Q: The target is a bacterial DUF4160 domain-containing protein: MAKVLREQGFRAVVYPNDHRPAHVHVIEAESEAVFDLHCPGGPPALRENYGFSRQDLRKIETILSRQITDICERWRAIHGAA

The starting binder is an antibody Fv, with heavy (HC) and light (LC) chains each numbered sequentially: VH: EVQLQQSGAELVRAGSSVKMSCKASGYTSANIFMNWVKQRPGQGLEWIGYIRPATGRAKYNEKFKGKTTLTVDKSSSTAYMQLRSLTSEDSAVYFCARYDMSRKRIEFDYWGQGTTLTVSS VL: DIQMTQTTSSLSASLGDRVTISCRASQDVMKKVNWYQQKPDGTVKLLIYYSSKLQSGVPSRFSGSGSGTDYSLTISNLEQEDIATYFCQQSMYLPFTFGGGTKLEIK

This is the structural model for those sequences.
Amino acid sequence: MAKVLREQGFRAVVYPNDHRPAHVHVIEAESEAVFDLHCPGGPPALRENYGFSRQDLRKIETILSRQITDICERWRAIHGAA
Amino acid sequence: EVQLQQSGAELVRAGSSVKMSCKASGYTSANIFMNWVKQRPGQGLEWIGYIRPATGRAKYNEKFKGKTTLTVDKSSSTAYMQLRSLTSEDSAVYFCARYDMSRKRIEFDYWGQGTTLTVSS
Amino acid sequence: DIQMTQTTSSLSASLGDRVTISCRASQDVMKKVNWYQQKPDGTVKLLIYYSSKLQSGVPSRFSGSGSGTDYSLTISNLEQEDIATYFCQQSMYLPFTFGGGTKLEIK
């Protein structure tokens, strides 16, 4: 797996075996969420949630939006054009 | 087949604490989450929190953080819930229920039979 | 917290009838809605998950549907054993929350 972001107690990860469309896994302790990136410019959209609250997901979305260009470049580096 | 066996009914005095148990029989895995649910007559169902037996980590509904403590004994496949500073508002049936996140599914597929708690003044 | 609302608290129907129990979420829960049956003796079991998927061992006369904020459970060909209270529950966001329940009685 490739870590593309670590902030505020969670990490965002791209797995080499993942498939399109472009997405990122957000992981914190016992919780996981998947966001579609909608590269190159977003906006990131929640696809799946396992154990995050609404408040935490809003924080995560804000952080991903702020860094979306960099995250999308990391996805492309791993998987090619999204 | 998974079965969840809960401890028997409790009659306790206000102000005290109680600890109830939920023992899993049958298959258990590292991705099991044991949940606790409160049911008062006429109040419906409230999720209290869960504990993951593999890690001992728990998450709580904010409404229950000062009231409850969830623990687990991995060797006996038994989850515990302690309620403290009991009041009449704590009189309810308490269920354990599990989900198995190995298939990324969060539905309570097995429920215990419930433990009735009665708090007397 | 996501509120799950079952506006019908009790429902009376005849054997063989078809009934539908509604459940509304206060925001989109992306089909992460489960339905549970609680029998009069207090036992609870899962009927439907992910809005419409039937749990193993549950009779096919039970079905679920919905998306977004609006969900329903349908019971066709009501049988005596269907006397129970039915709860919806969202599993999209913590804290998990339940509807208030719908008590089904058969005349």

Where do they meet?

A: Along two stretches of the target, A29 to E32 and L46 to L57. The HC surrounds target E30 and Y50, while the LC reaches target E48, the F52 backbone, and the helical R54 and L57. All structures and outcomes here are computed predictions, untested by experiment.

Q: What happens with HC F33D and HC K104M?

A: HC F33 rests against target E30, while HC K104 forms a salt bridge with target E32 and touches Y50. Predicted affinity falls sharply, and no reliable pose emerges. Placing a carboxylate beside a glutamate could be responsible, as could removing the charge pair.

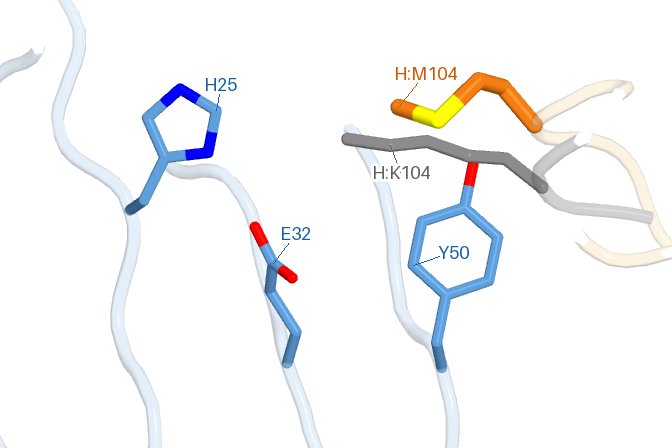
HC K104M near target H25, E32 and Y50, with the old side chain gray, the new one orange and target residues blue. Dashes in these pictures mark polar contacts in a single prediction; the discussion ignores those that don't recur across predictions.

Q: And LC K32Y with LC Y93D?

A: LC K32 pairs with target E48, and LC Y93 lies against target R54 and L57. There is a large fall in predicted affinity. The binder cannot be placed with confidence, perhaps because a salt bridge and an aromatic surface disappear together.

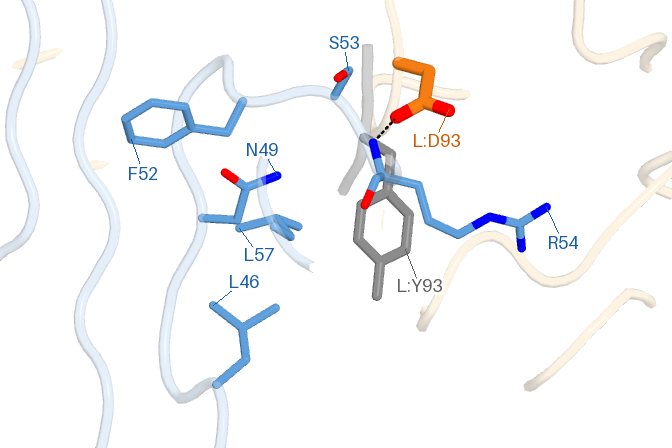
LC Y93D near target R54 and L57.

Q: What about HC M101R with LC K32Q?

A: HC M101 touches target Y50, and LC K32 has its bridge to target E48. Predicted affinity holds about level, so the start remains the incumbent, the best design so far. The arginine hydrogen-bonds to the target E30 backbone, while the glutamine only grazes target N49. A gain may be offsetting a loss.

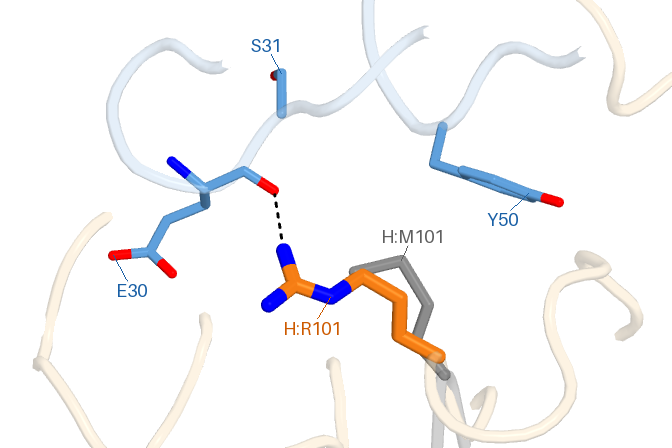
HC M101R near target E30, S31 and Y50.

Q: How does a candidate with HC R57H and HC M101V fare?

A: HC R57 leans on target E30, and HC M101 on target Y50. Predicted affinity falls. Histidine keeps the contact and adds a hydrogen bond, but valine makes no lasting contact. The shorter side chain's lost reach may outweigh the new bond.

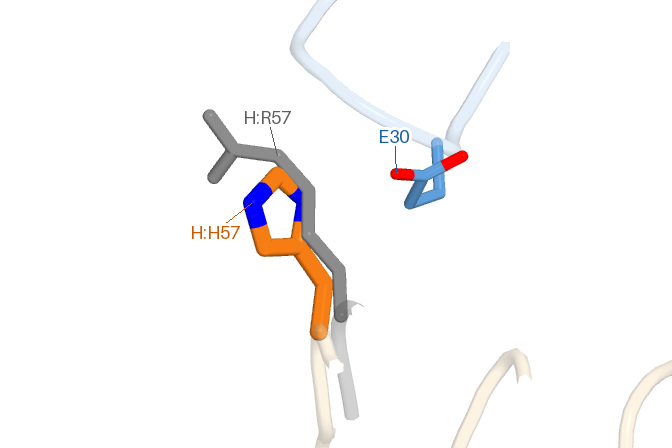
HC R57H beside target E30.

Q: What does HC F33L do alone?

A: It replaces the ring lying against target E30, and predicted affinity falls. Leucine still touches that glutamate, but HC M101 loses target Y50. The ring may help arrange its neighbors as well as supplying a contact.

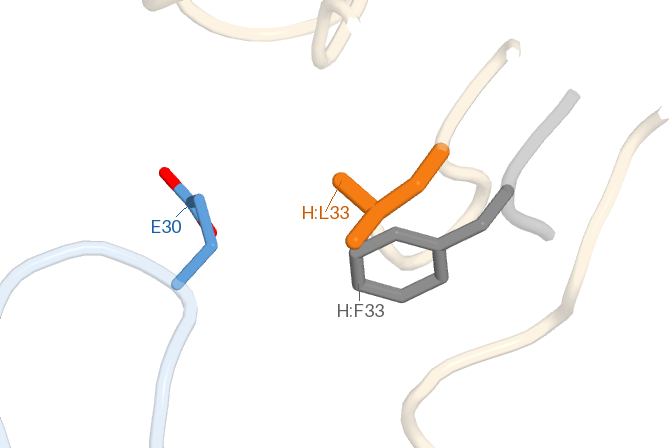
HC F33L beside target E30.

Q: And HC K104F?

A: The lysine bridges to target E32 and touches Y50. This replacement lowers predicted affinity. Phenylalanine makes only a backbone hydrogen bond to target Y50, suggesting that a ring is a poor substitute for a flexible, charged chain here.

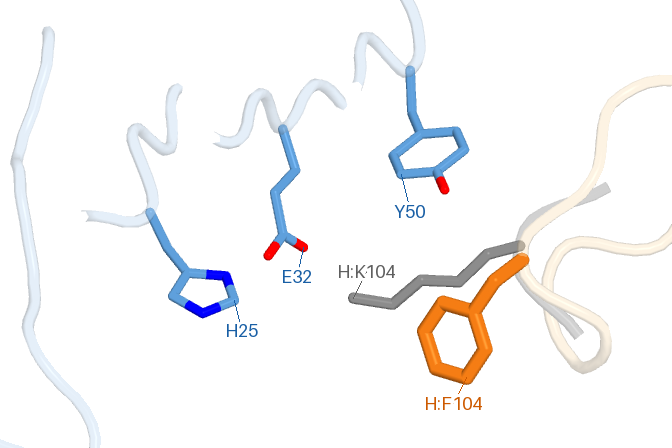
HC K104F near target H25, E32 and Y50.

Q: Suppose HC K59G, LC Y93V and LC L94F come together?

A: HC K59 hydrogen-bonds to target S31 and the G51 backbone. LC Y93 covers target R54 and L57, and LC L94 touches target G51 while bonding backbone to backbone with F52. Predicted affinity falls steeply, with no dependable pose. Lost hydrogen bonds, reduced packing and crowding by the new ring could each contribute.

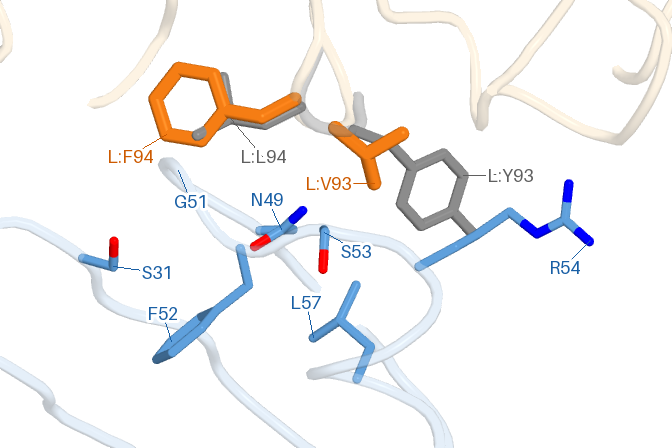
LC L94F and LC Y93V, laid onto the earlier design's pose, near target G51, F52, R54 and L57.

Q: What about HC R57T with LC L94V?

A: HC R57 contacts target E30, and LC L94 meets target G51 and the F52 backbone. Predicted affinity rises, making this candidate the incumbent. Threonine keeps touching target E30 and adds a hydrogen bond, while valine preserves leucine's interactions. The added bond or a neater fit by valine may help, but their effects are not separated.

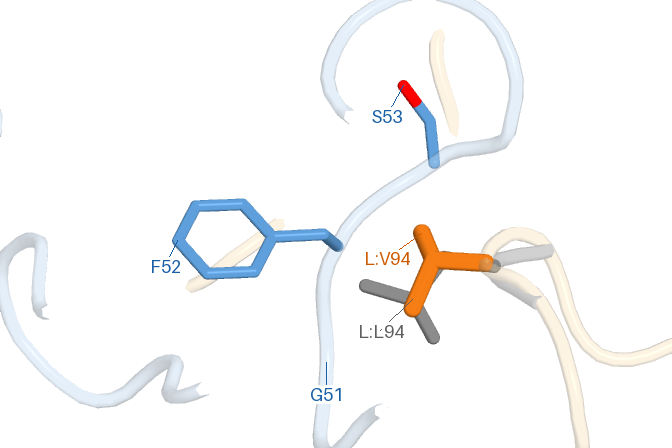
LC L94V near target G51, F52 and S53.

Q: On that background, what do HC F33M, HC T55S and HC K59S do?

A: HC F33 touches target E30, HC T55 hydrogen-bonds to it, and HC K59 bonds to target S31 and G51. Predicted affinity falls a long way. Methionine and serine retain the contacts at HC 33 and 55, and HC Y50 joins them at target E30. However, HC S59 loses touch with the target and HC T57 loses its hydrogen bond. Shortening the lysine is a plausible part of the cost.

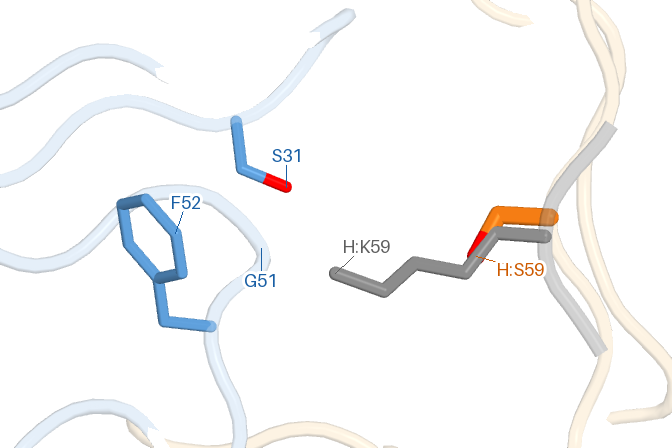
HC K59S near target S31, G51 and F52.

Q: And LC F96W by itself?

A: LC F96 has no consistent target contact. Predicted affinity is essentially unchanged, and the incumbent stays. Tryptophan just brushes target G51, while HC K59 loses its bond to target S31, so the larger ring seems to offer little net benefit here.

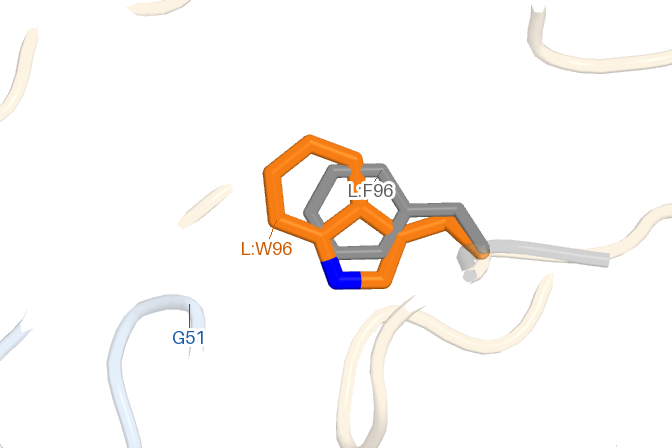
LC F96W beside target G51.

Q: How about HC F33N?

A: The phenylalanine sits against target E30. With asparagine, predicted affinity falls. The new residue has no stable contact, and HC T55 and T57 lose their bonds to target E30. HC R52 gains a bond to that residue's backbone and HC K59 settles against target G51, apparently without compensating. Again the ring seems to organize its surroundings.

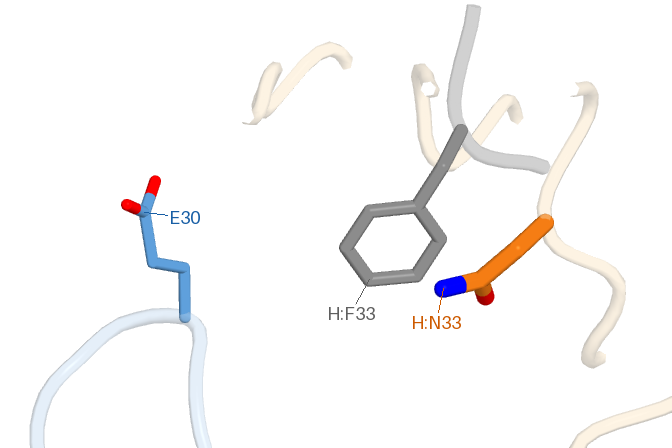
HC F33N beside target E30.

Q: What comes of LC Q27S with LC K32R?

A: LC Q27 touches and hydrogen-bonds to target R54, and LC K32 pairs with target E48. The result is a fall in predicted affinity. Serine scarcely reaches target R54, and arginine bonds to the target L46 and R47 backbones in place of the bridge. The pose shifts: HC F33 and N35 engage target Y50, and HC Y50 bonds to the target E30 backbone, while HC F33, R52 and T55 lose their interactions with that glutamate. Disrupting this cluster probably costs more than the new contacts return.

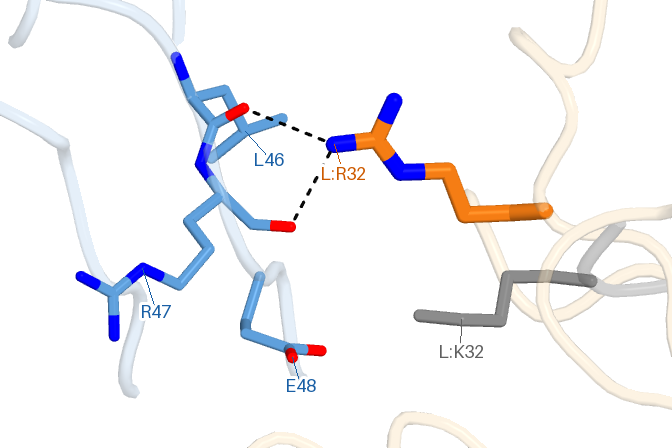
LC K32R near target L46, R47 and E48.

Q: And HC F33L, HC R52P and LC V94M together?

A: Both HC residues touch target E30, the arginine also forming a salt bridge, and LC V94 meets target G51 and F52. Predicted affinity falls heavily, leaving no trustworthy pose. Proline removes the charge and may distort the loop, though the leucine was already unfavorable alone and methionine's share is unknown.

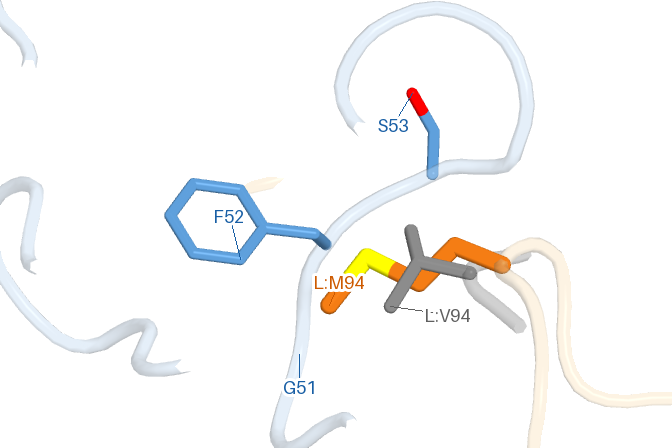
LC V94M near target G51, F52 and S53.

Q: What about HC T57R, LC Q27S and LC F96W?

A: HC T57 touches and bonds to target E30, LC Q27 does likewise with target R54, and LC F96 lacks a regular partner. Predicted affinity rises, and all three replacements enter the incumbent. The restored arginine lies against target E30, joined by HC Y50. Serine bonds to target R54, and tryptophan skims target G51. These contacts do not clearly explain the gain, and since tryptophan alone was neutral, the combination may matter.

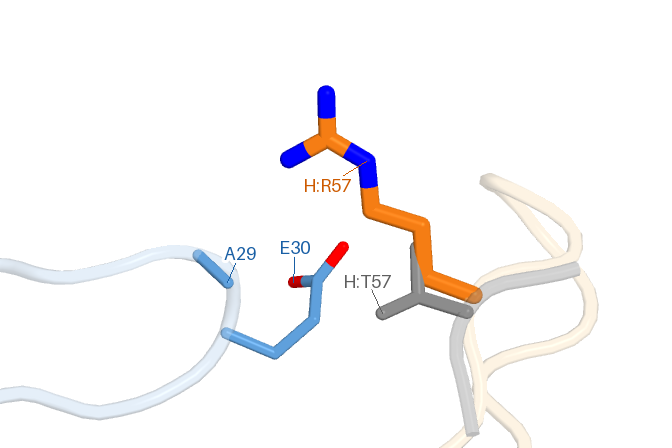
HC T57R near target A29 and E30.

Q: From there, what do HC T55I and HC R57L do?

A: HC T55 hydrogen-bonds to target E30, and HC R57 rests against it. This candidate's predicted affinity falls. Leucine maintains contact, but isoleucine hardly touches the glutamate, and HC K59 loses its bond to target S31. Nonpolar side chains probably serve a carboxylate less well than a hydroxyl and a positive charge.

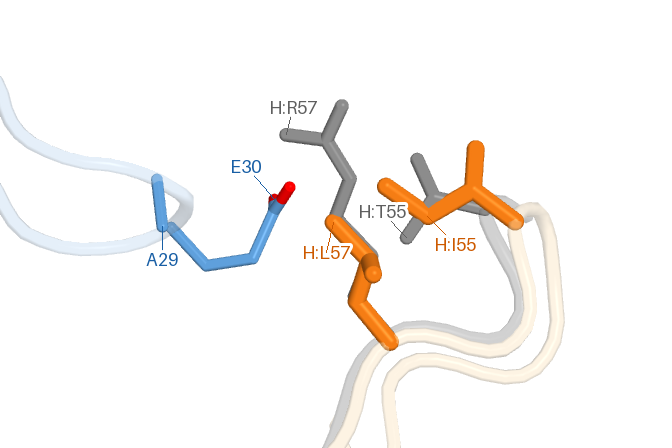
HC R57L and HC T55I near target A29 and E30.

Q: And HC R57M with HC K59R?

A: HC R57 touches target E30, while HC K59 bonds to target S31 and G51. Predicted affinity falls. Both new residues keep those contacts, HC R59 adds a salt bridge to target D56, and LC M92 gains contact with target N49, although HC Y50 leaves target E30. The contacts give no clear reason, but less positive charge near that glutamate may contribute.

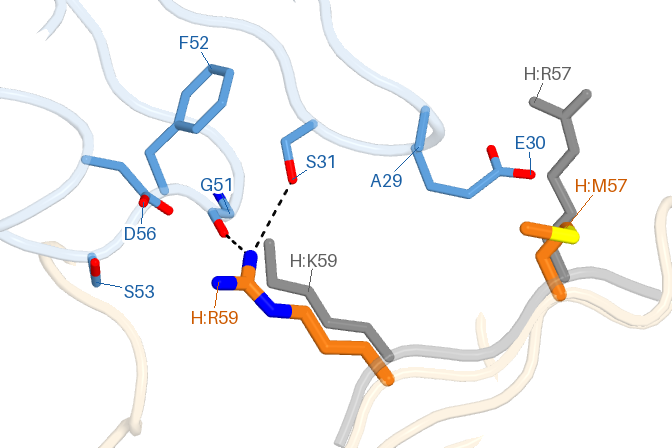
HC K59R and HC R57M near target E30, S31, G51 and D56.

Q: What does LC K32R do alone?

A: The lysine forms the salt bridge with target E48. Predicted affinity rises, and this candidate becomes the incumbent. Arginine keeps the bridge and also bonds to the target R47 backbone, probably because its broad guanidinium group can serve both partners. The earlier, unfavorable candidate with this arginine differed only in having HC T57 and LC F96, so the benefit appears to depend on context.

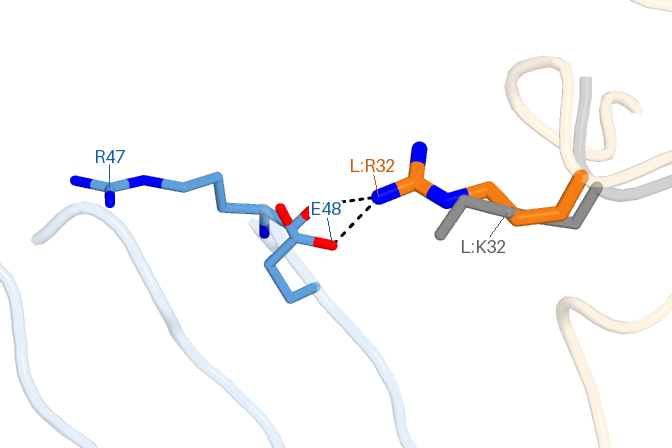
LC K32R near target R47 and E48.

Q: Which design is best overall?

A: That incumbent, whose predicted affinity is far above the start's: VH: EVQLQQSGAELVRAGSSVKMSCKASGYTSANIFMNWVKQRPGQGLEWIGYIRPATGRAKYNEKFKGKTTLTVDKSSSTAYMQLRSLTSEDSAVYFCARYDMSRKRIEFDYWGQGTTLTVSS VL: DIQMTQTTSSLSASLGDRVTISCRASSDVMKRVNWYQQKPDGTVKLLIYYSSKLQSGVPSRFSGSGSGTDYSLTISNLEQEDIATYFCQQSMYVPWTFGGGTKLEIK

It carries LC Q27S, K32R, L94V and F96W, with the HC back at its starting sequence, and its interface is modelled with confidence.

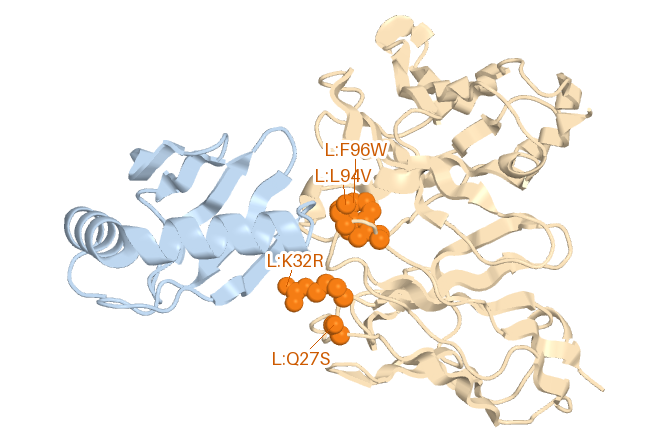
The final complex, with the target pale blue, the binder pale orange and side chains that differ from the start as orange spheres.

Q: So what does this target want from a binder?

A: The predictions favor enclosing target E30 with aromatic rings at HC 33 and 50, arginines at HC 52 and 57, and a hydroxyl at HC 55. They favor lysine at HC 59 for target S31 and G51, with hydrophobic HC M101 and I106 against target Y50. Lysine is also preferred at HC 104, although in the final model it makes a backbone bond to target Y50 in place of its initial salt bridge.

On the LC, they favor a positive residue at 32 for target E48, ideally arginine where the pose preserves the bridge. LC M92 covers target L46 and N49, aromatic LC Y93 covers target R54 and L57, and compact LC V94 fits against target G51 while holding the F52 backbone.

They disfavor replacing the HC 33 ring, as well as combinations that shorten HC 59 or LC 93 or strip polar partners from target E30. An extra hydrogen bond or salt bridge does not by itself ensure higher predicted affinity.